# Minibinder design against an Acidobacteriota ANTAR domain-containing protein

The target is an ANTAR domain-containing protein from an Acidobacteriota bacterium.

Target sequence: MEIRVAERTSELEKTIAELRENQRQKRQLESERSALSDRLETRKLVDRAKGILQRELMITEEEAYSTIRRESQDRRKSMKEIAESIVLNDELKYPPPRPRAGESRH

Starting minibinder: SDEDAREIRRLARELRRLTSKPEKTEEDKARIREVQEELIVALKRLRRKVRSPRTAEEIRKLIRKVEFLKSFGSPSNPVAYKALFTRLSRLLR

This is the structural model for those sequences.
Amino acid sequence: MEIRVAERTSELEKTIAELRENQRQKRQLESERSALSDRLETRKLVDRAKGILQRELMITEEEAYSTIRRESQDRRKSMKEIAESIVLNDELKYPPPRPRAGESRH
Amino acid sequence: SDEDAREIRRLARELRRLTSKPEKTEEDKARIREVQEELIVALKRLRRKVRSPRTAEEIRKLIRKVEFLKSFGSPSNPVAYKALFTRLSRLLR
Repeated sequence: MEIRVAERTSELEKTIAELRENQRQKRQLESERSALSDRLETRKLVDRAKGILQRELMITEEEAYSTIRRESQDRRKSMKEIAESIVLNDELKYPPPRPRAGESRH
Repeated sequence: SDEDAREIRRLARELRRLTSKPEKTEEDKARIREVQEELIVALKRLRRKVRSPRTAEEIRKLIRKVEFLKSFGSPSNPVAYKALFTRLSRLLR
């Protein structure tokens, strides 16, 4: 009786430890995925902002990147924040076509 | 037009001077915004007086560039103004 209870308790402790390790690994992977997603989003926004600057200012891609980087430094804002403001301003000036009714349903 | 052209040249020179400063005070940035607004007004005045549709369209494009630079917050990097200054010089020859 007591030996069997000790064996089951040991098995439960082992299972609990394994579950805790799996939860830790899951949280680590979720953190890494979130960081990668943020980096990809930033790259996409900066690429869009560069294109807008090239078109509107008739400057090279390198010059557009330099402008975004300089403004990030001067305004003490991230590259993402500068790029977002450029893209948002462009969308307000040249709004995309309105989606049809129902396209944005919950 | 000679009067409008002289005003545009003066504003363009001031804008080039301000944007080319290695370090800009908040006063410099405020003056850049003012000069850009004055430049838009002067360009619009010139546009109404020109007879050539091609020249009027070029002036419209210049106004759009200045408006874009203002909406972007009048960037500190002088490279952002390079095309504006080149095209203004070409317009006023």

All structures and binding outcomes here are model predictions, not measurements.

## Round 1: K29Y and K82H

When K29Y and K82H are introduced into the starting design, predicted binding is weakened. The binder's Lys29 and Lys82 form salt bridges with the target's Asp74 and Glu63. Neither tyrosine nor a mostly neutral histidine supplies the same positive charge, which may explain the loss, but the variant has no reliable pose to confirm it.

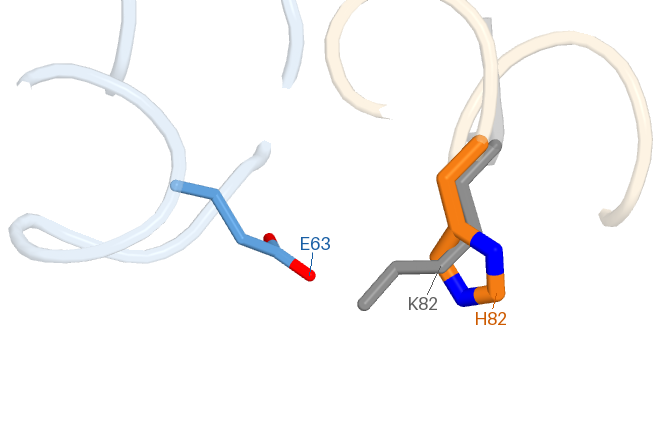
K82H beside the target's Glu63, with the old side chain gray, the new one orange and target residues blue. Only one of the repeated predictions is pictured each time, with dashes for its possible hydrogen bonds; a bond that most other predictions lack is treated as absent in the text.

## Round 2: S76Q

Applied to the starting design, S76Q is predicted to be detrimental to binding. Ser76, in a binder loop, hydrogen-bonds to the target's Asp74 and, through the backbone, to Glu71. Glutamine keeps the backbone bond but only rests against Asp74, perhaps because it is too long to place its amide there.

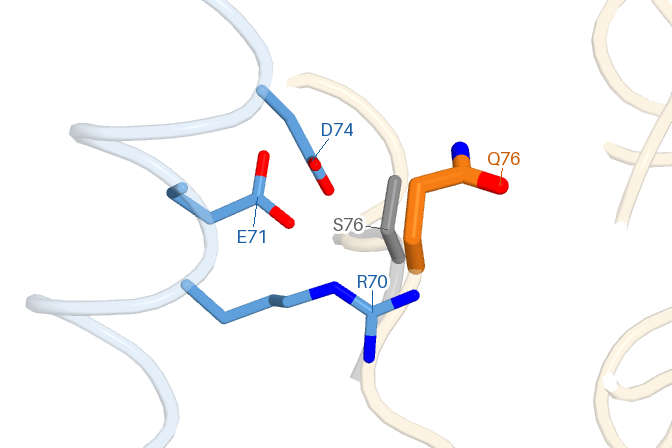
S76Q with the target's Arg70, Glu71 and Asp74.

## Round 3: R64V, S71G, P75E and K82R

The expected effect of R64V, S71G, P75E and K82R on affinity is strongly detrimental. In the binder's third helix, Arg64 pairs with the target's Glu56 and hydrogen-bonds to Tyr94, while Ser71 bonds to Asn89. Valine and glycine cannot make those side-chain bonds. P75E puts an acid where proline lies against the target's Glu71, whereas K82R keeps the charge facing Glu63. No dependable pose emerges, and the replacements cannot be judged separately.

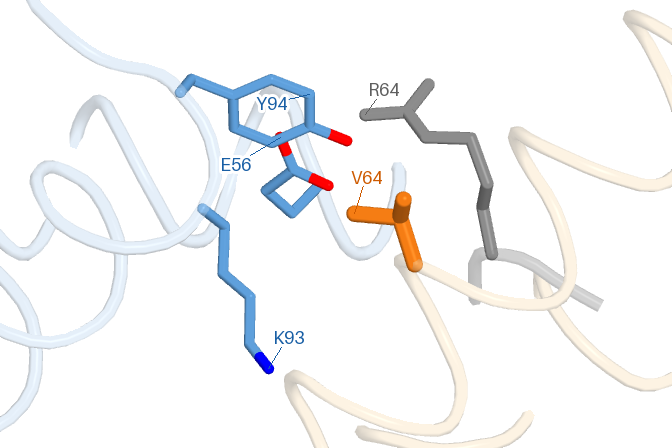
R64V with the target's Glu56, Lys93 and Tyr94.

## Round 4: R64E and A80L

After R64E and A80L, the binder is predicted to hold the target more loosely than the starting design does. Glu64 gives up arginine's bonds to the target's Glu56 and Tyr94 and only grazes Lys93. Leu80, in the binder's fourth helix, settles against the target's Leu57, Ile59 and Thr67, where alanine hardly reaches. Binder Lys65 gains a hydrogen bond, but Ser76 and Asn77 lose theirs to the target's Glu71 and Ser66. The polar losses plausibly outweigh the added packing.

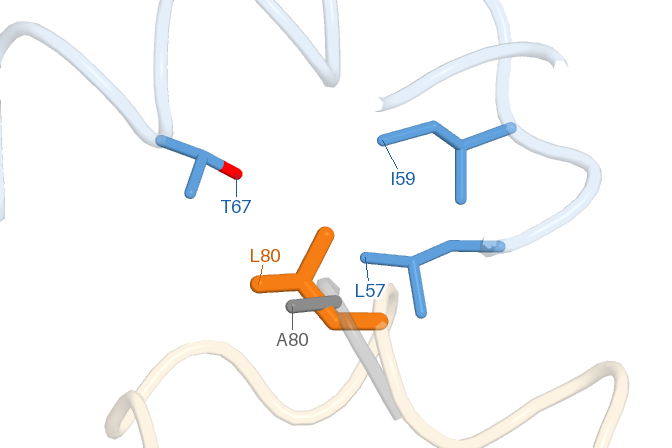
A80L with the target's Leu57, Ile59 and Thr67.

## Round 5: F72A and A80P

In the model, F72A with A80P appears to impair binding severely. The binder's Phe72 sits among the target's Leu53, Thr67, Glu71, Ile82 and Ile86, with a backbone hydrogen bond to Arg75. Alanine would leave much of that space empty, and proline at 80 could distort the fourth helix. Either might explain why the complex is no longer convincingly modelled.

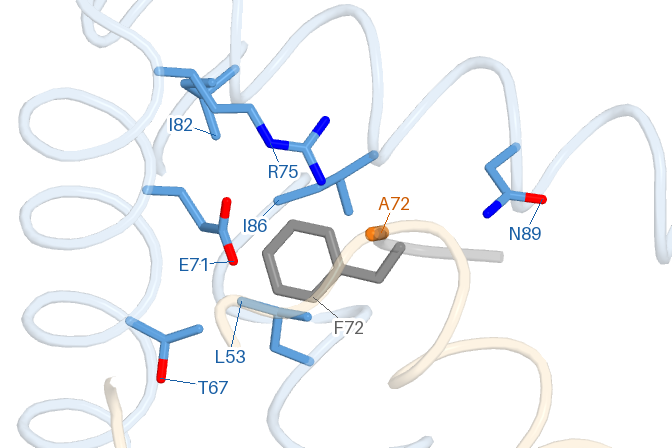
F72A with target residues including Leu53, Ile82 and Ile86.

## Round 6: F68L

When F68L is introduced, predicted binding is greatly weakened. Phe68, in the binder's third helix, covers the target's Ile52, Leu53, Glu56 and Leu57. Leucine is hydrophobic too, yet gives no reliable pose, suggesting that this patch needs the ring's broad, flat surface.

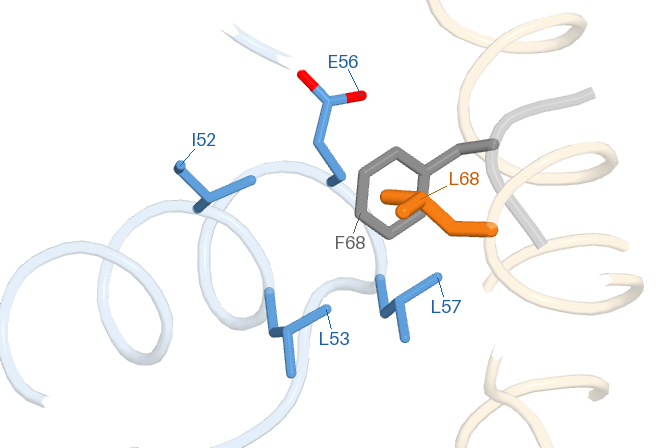
F68L with the target's Ile52, Leu53, Glu56 and Leu57.

## Round 7: F68M

Applied to the starting design, F68M is predicted to be highly detrimental. Methionine is longer and more flexible than leucine, but it too leaves the binder's placement uncertain. Reach and hydrophobicity apparently cannot replace the ring's fit against the target's Leu53 and Leu57.

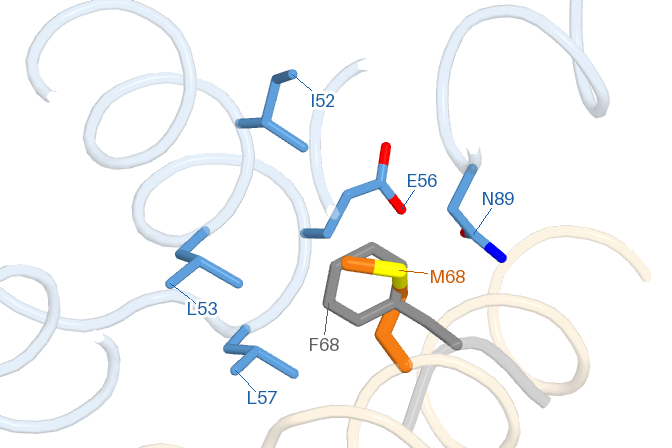
F68M with target residues including Ile52, Leu53 and Leu57.

## Round 8: F68Y and A80F

The expected effect of F68Y and A80F on affinity is a large loss. Tyrosine keeps the ring but brings a hydroxyl to a mostly nonpolar target patch, while phenylalanine at 80 may crowd the target's Leu57 and Thr67. With paired replacements and no trustworthy pose, tyrosine's own effect remains unknown.

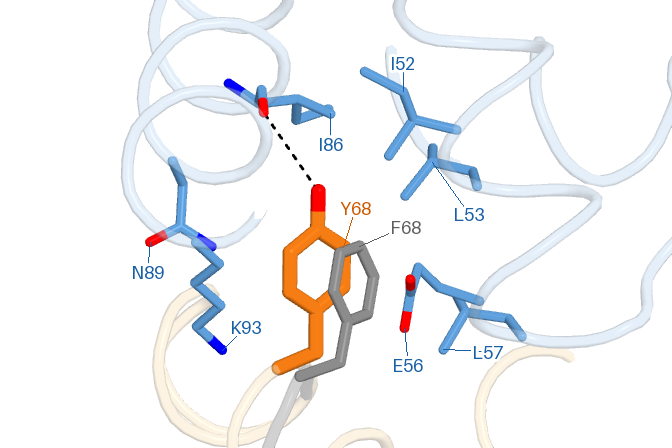
F68Y with target residues including Leu53, Leu57 and Asn89.

## Round 9: S76D and R87K

After S76D and R87K, the binder is predicted to hold the target far more loosely. Aspartate replaces a hydrogen-bond donor with a negative charge near the target's Asp74 and Glu71. R87K conserves charge at a binder position that just brushes the target's Met58. Repulsion at 76 seems the likelier cause, though no firm pose supports this.

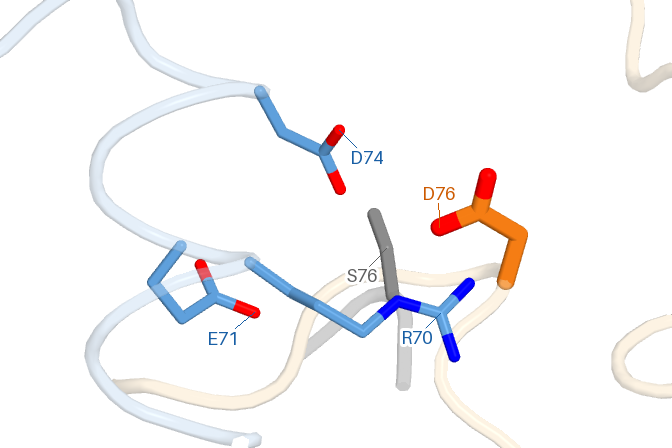
S76D with the target's Arg70, Glu71 and Asp74.

## Round 10: S71N

S71N appears to impair modelled binding sharply. The binder's Ser71 hydrogen-bonds to the target's Asn89. Asparagine could in principle do the same, but no settled pose is found, so the site may lack room for a larger polar group.

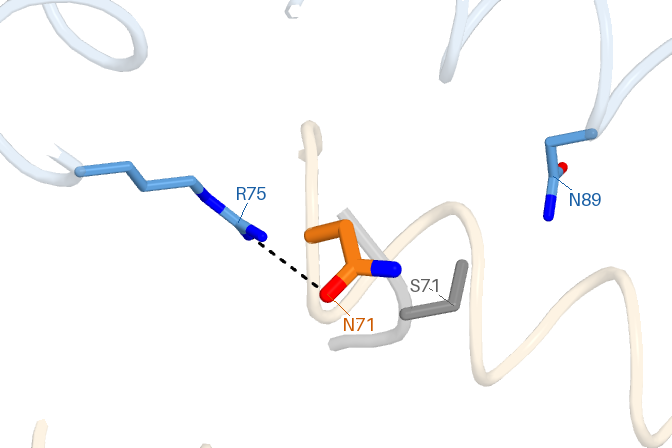
S71N with the target's Arg75 and Asn89.

## Round 11: F68K, L69F, S76Y and N77H

When F68K, L69F, S76Y and N77H are introduced, predicted binding is much weaker. Lysine brings charge to the nonpolar patch under binder Phe68, and phenylalanine enlarges Leu69, which contacts the target's Leu57. Rings also replace binder Ser76 and Asn77, the latter normally bonding to the target's Ser66 and lying against Thr67 and Arg70. The pose is unresolved and the causes inseparable.

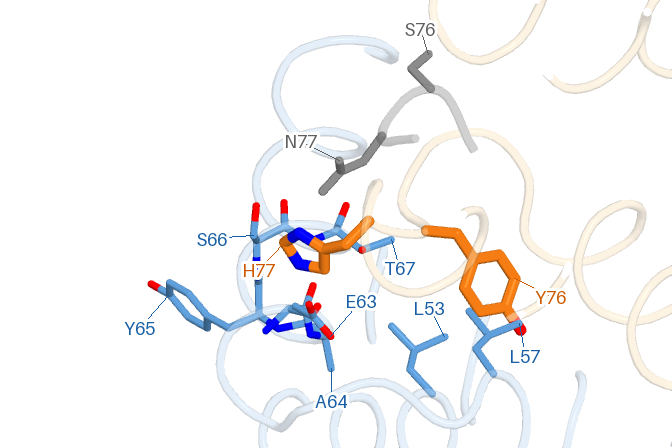
N77H and S76Y, laid onto the earlier design's pose, with target residues including Glu63, Ser66 and Thr67.

## Round 12: T86R

Applied to the starting design, T86R is predicted to be beneficial. Thr86, in the binder's fourth helix, has no lasting target contact, and arginine only skims the target's Met58. Elsewhere, binder Pro22 gains a backbone hydrogen bond to the target's Arg70 and Lys65 bonds to the Glu56 backbone, although binder Arg64 comes near the like-charged target Arg55. Arg86's own contact explains little, so the benefit may be indirect. T86R is carried forward.

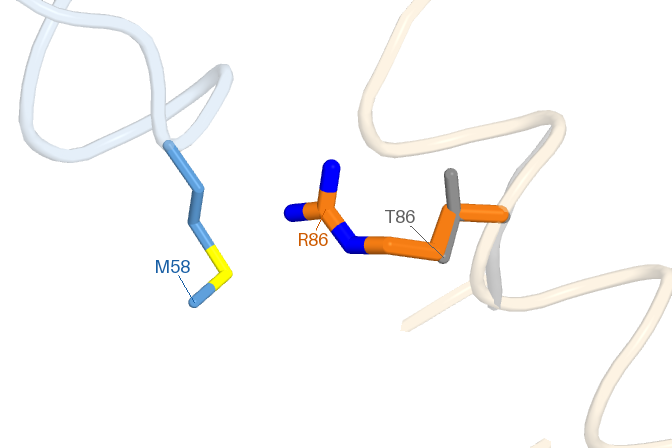
T86R with the target's Met58.

## Round 13: I59A and S76N

The expected effect of I59A and S76N on affinity is strongly detrimental, relative to the best design so far. Binder Ile59 makes no steady target contact, but trimming it could loosen the third helix's packing within the binder. Asparagine enlarges the loop residue facing the target's Asp74. No credible pose shows which matters.

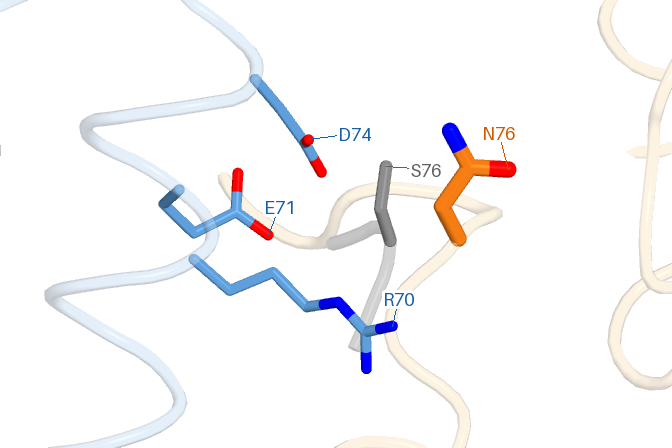
S76N with the target's Arg70, Glu71 and Asp74.

## Round 14: R87N

After R87N, the binder is predicted to hold the target about as tightly as the best design so far does. Binder Arg87 now lies against the target's Met58, and asparagine loses that contact, which seems dispensable. The replacement is not kept in this round.

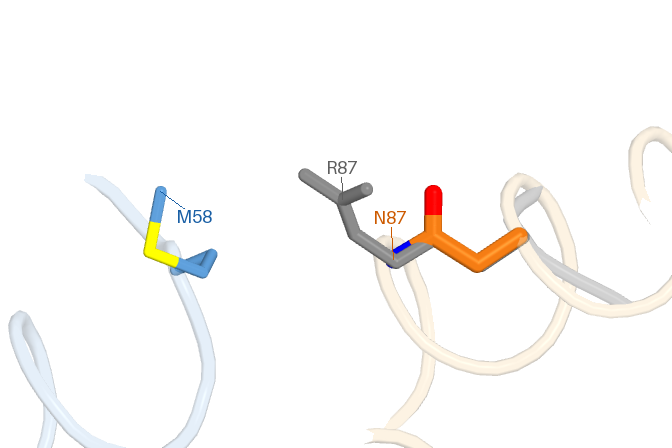
R87N with the target's Met58.

## Round 15: F72M and R87N

F72M with R87N appears to improve modelled binding. Met72 keeps the contact with the target's Leu53 and the backbone bond to Arg75, but loses phenylalanine's packing on Thr67, Glu71 and Ile86. Asn87 again leaves the target's Met58. Binder Lys65 and Pro75 gain contacts with the target's Leu57 and Thr67, and Arg64 is no longer close to the target's Arg55. Since R87N alone is neutral, F72M probably drives the gain, perhaps because a flexible side chain lets its neighbours settle. Both are carried forward.

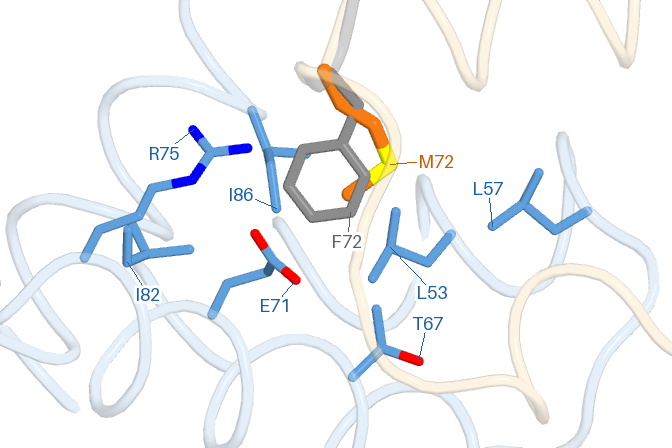
F72M with target residues including Leu53, Arg75 and Ile86.

## Round 16: A56R and P78E

When A56R and P78E are introduced into the best design so far, predicted binding is essentially unchanged. Neither binder position engages the target before or after. Binder Ala80 gains packing on the target's Thr67, while Pro22 and Lys65 lose their hydrogen bonds and Lys24 is no longer near the like-charged target Arg70. These shifts may cancel, and the pair is not kept.

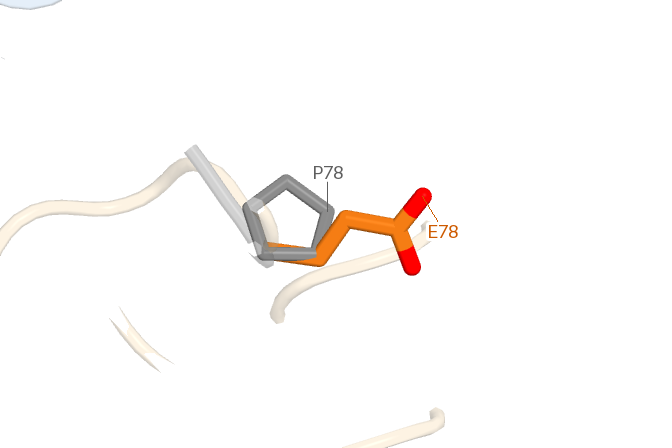
P78E, with no target residue close enough to be drawn.

## Round 17: K65S, S74M, S76N and P78E

Applied to the best design so far, K65S, S74M, S76N and P78E are predicted to be beneficial together. Ser65 keeps lysine's contacts with the target's Glu56 backbone and Leu57. In the binder loop, Met74 packs against the target's Glu71 and Ile86, where serine only brushes Arg75. Asn76 still bonds to the target's Asp74, with its backbone bond moving from Glu71 to Arg70, and Glu78 forms a salt bridge with that arginine.

Binder Lys61 and Leu62 also reach the target's Met58. Against this, binder Pro22 and Phe68 lose contact with the target's Arg70 and Ile52, and Arg64 again nears its Arg55. No replacement can take sole credit, and rounds 13 and 16 suggest that the effects of S76N and P78E depend on their companions. All four are kept.

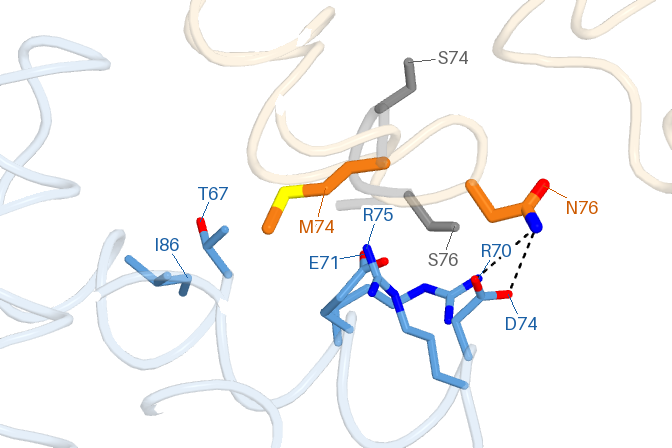
S76N and S74M with target residues including Arg70, Glu71, Asp74 and Ile86.

## The final design

The best design overall carries K65S, F72M, S74M, S76N, P78E, T86R and R87N. It is predicted to bind far better than the start, with a confidently modelled interface.

Final sequence: SDEDAREIRRLARELRRLTSKPEKTEEDKARIREVQEELIVALKRLRRKVRSPRTAEEIRKLIRSVEFLKSMGMPNNEVAYKALFRNLSRLLR

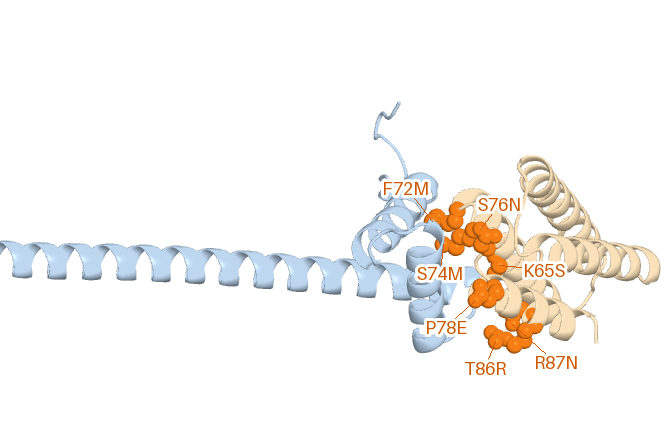
The whole final complex, with the target pale blue, the binder pale orange and side chains that differ from the start as orange spheres.

## What the predictions favor

The predictions favor a hydrophobic core with phenylalanine at binder position 68 and leucine at 69, covering the target's Leu53 and Leu57. Methionine suits 72, finally resting on the target's Ser85, Ile86 and Asn89, and Met74 extends the cover over Ile86.

Around this core, they favor a small Ser71 for the target's Asn89 and a neutral hydrogen-bond donor at 76, serine or in the final context asparagine, for Asp74. The final model pairs binder Arg64, Glu67, Glu78 and Arg86 with the target's Glu56, Lys93, Arg70 and Glu63, respectively.

The clearest replacements to avoid are leucine or methionine at binder position 68, asparagine at 71 and glutamine at 76. Alanine at 59 or 72, an acid at 64 or 76, proline or bulky residues at 80, and removing the charges at 29 and 82 are also suspect, though each is tested only in combination.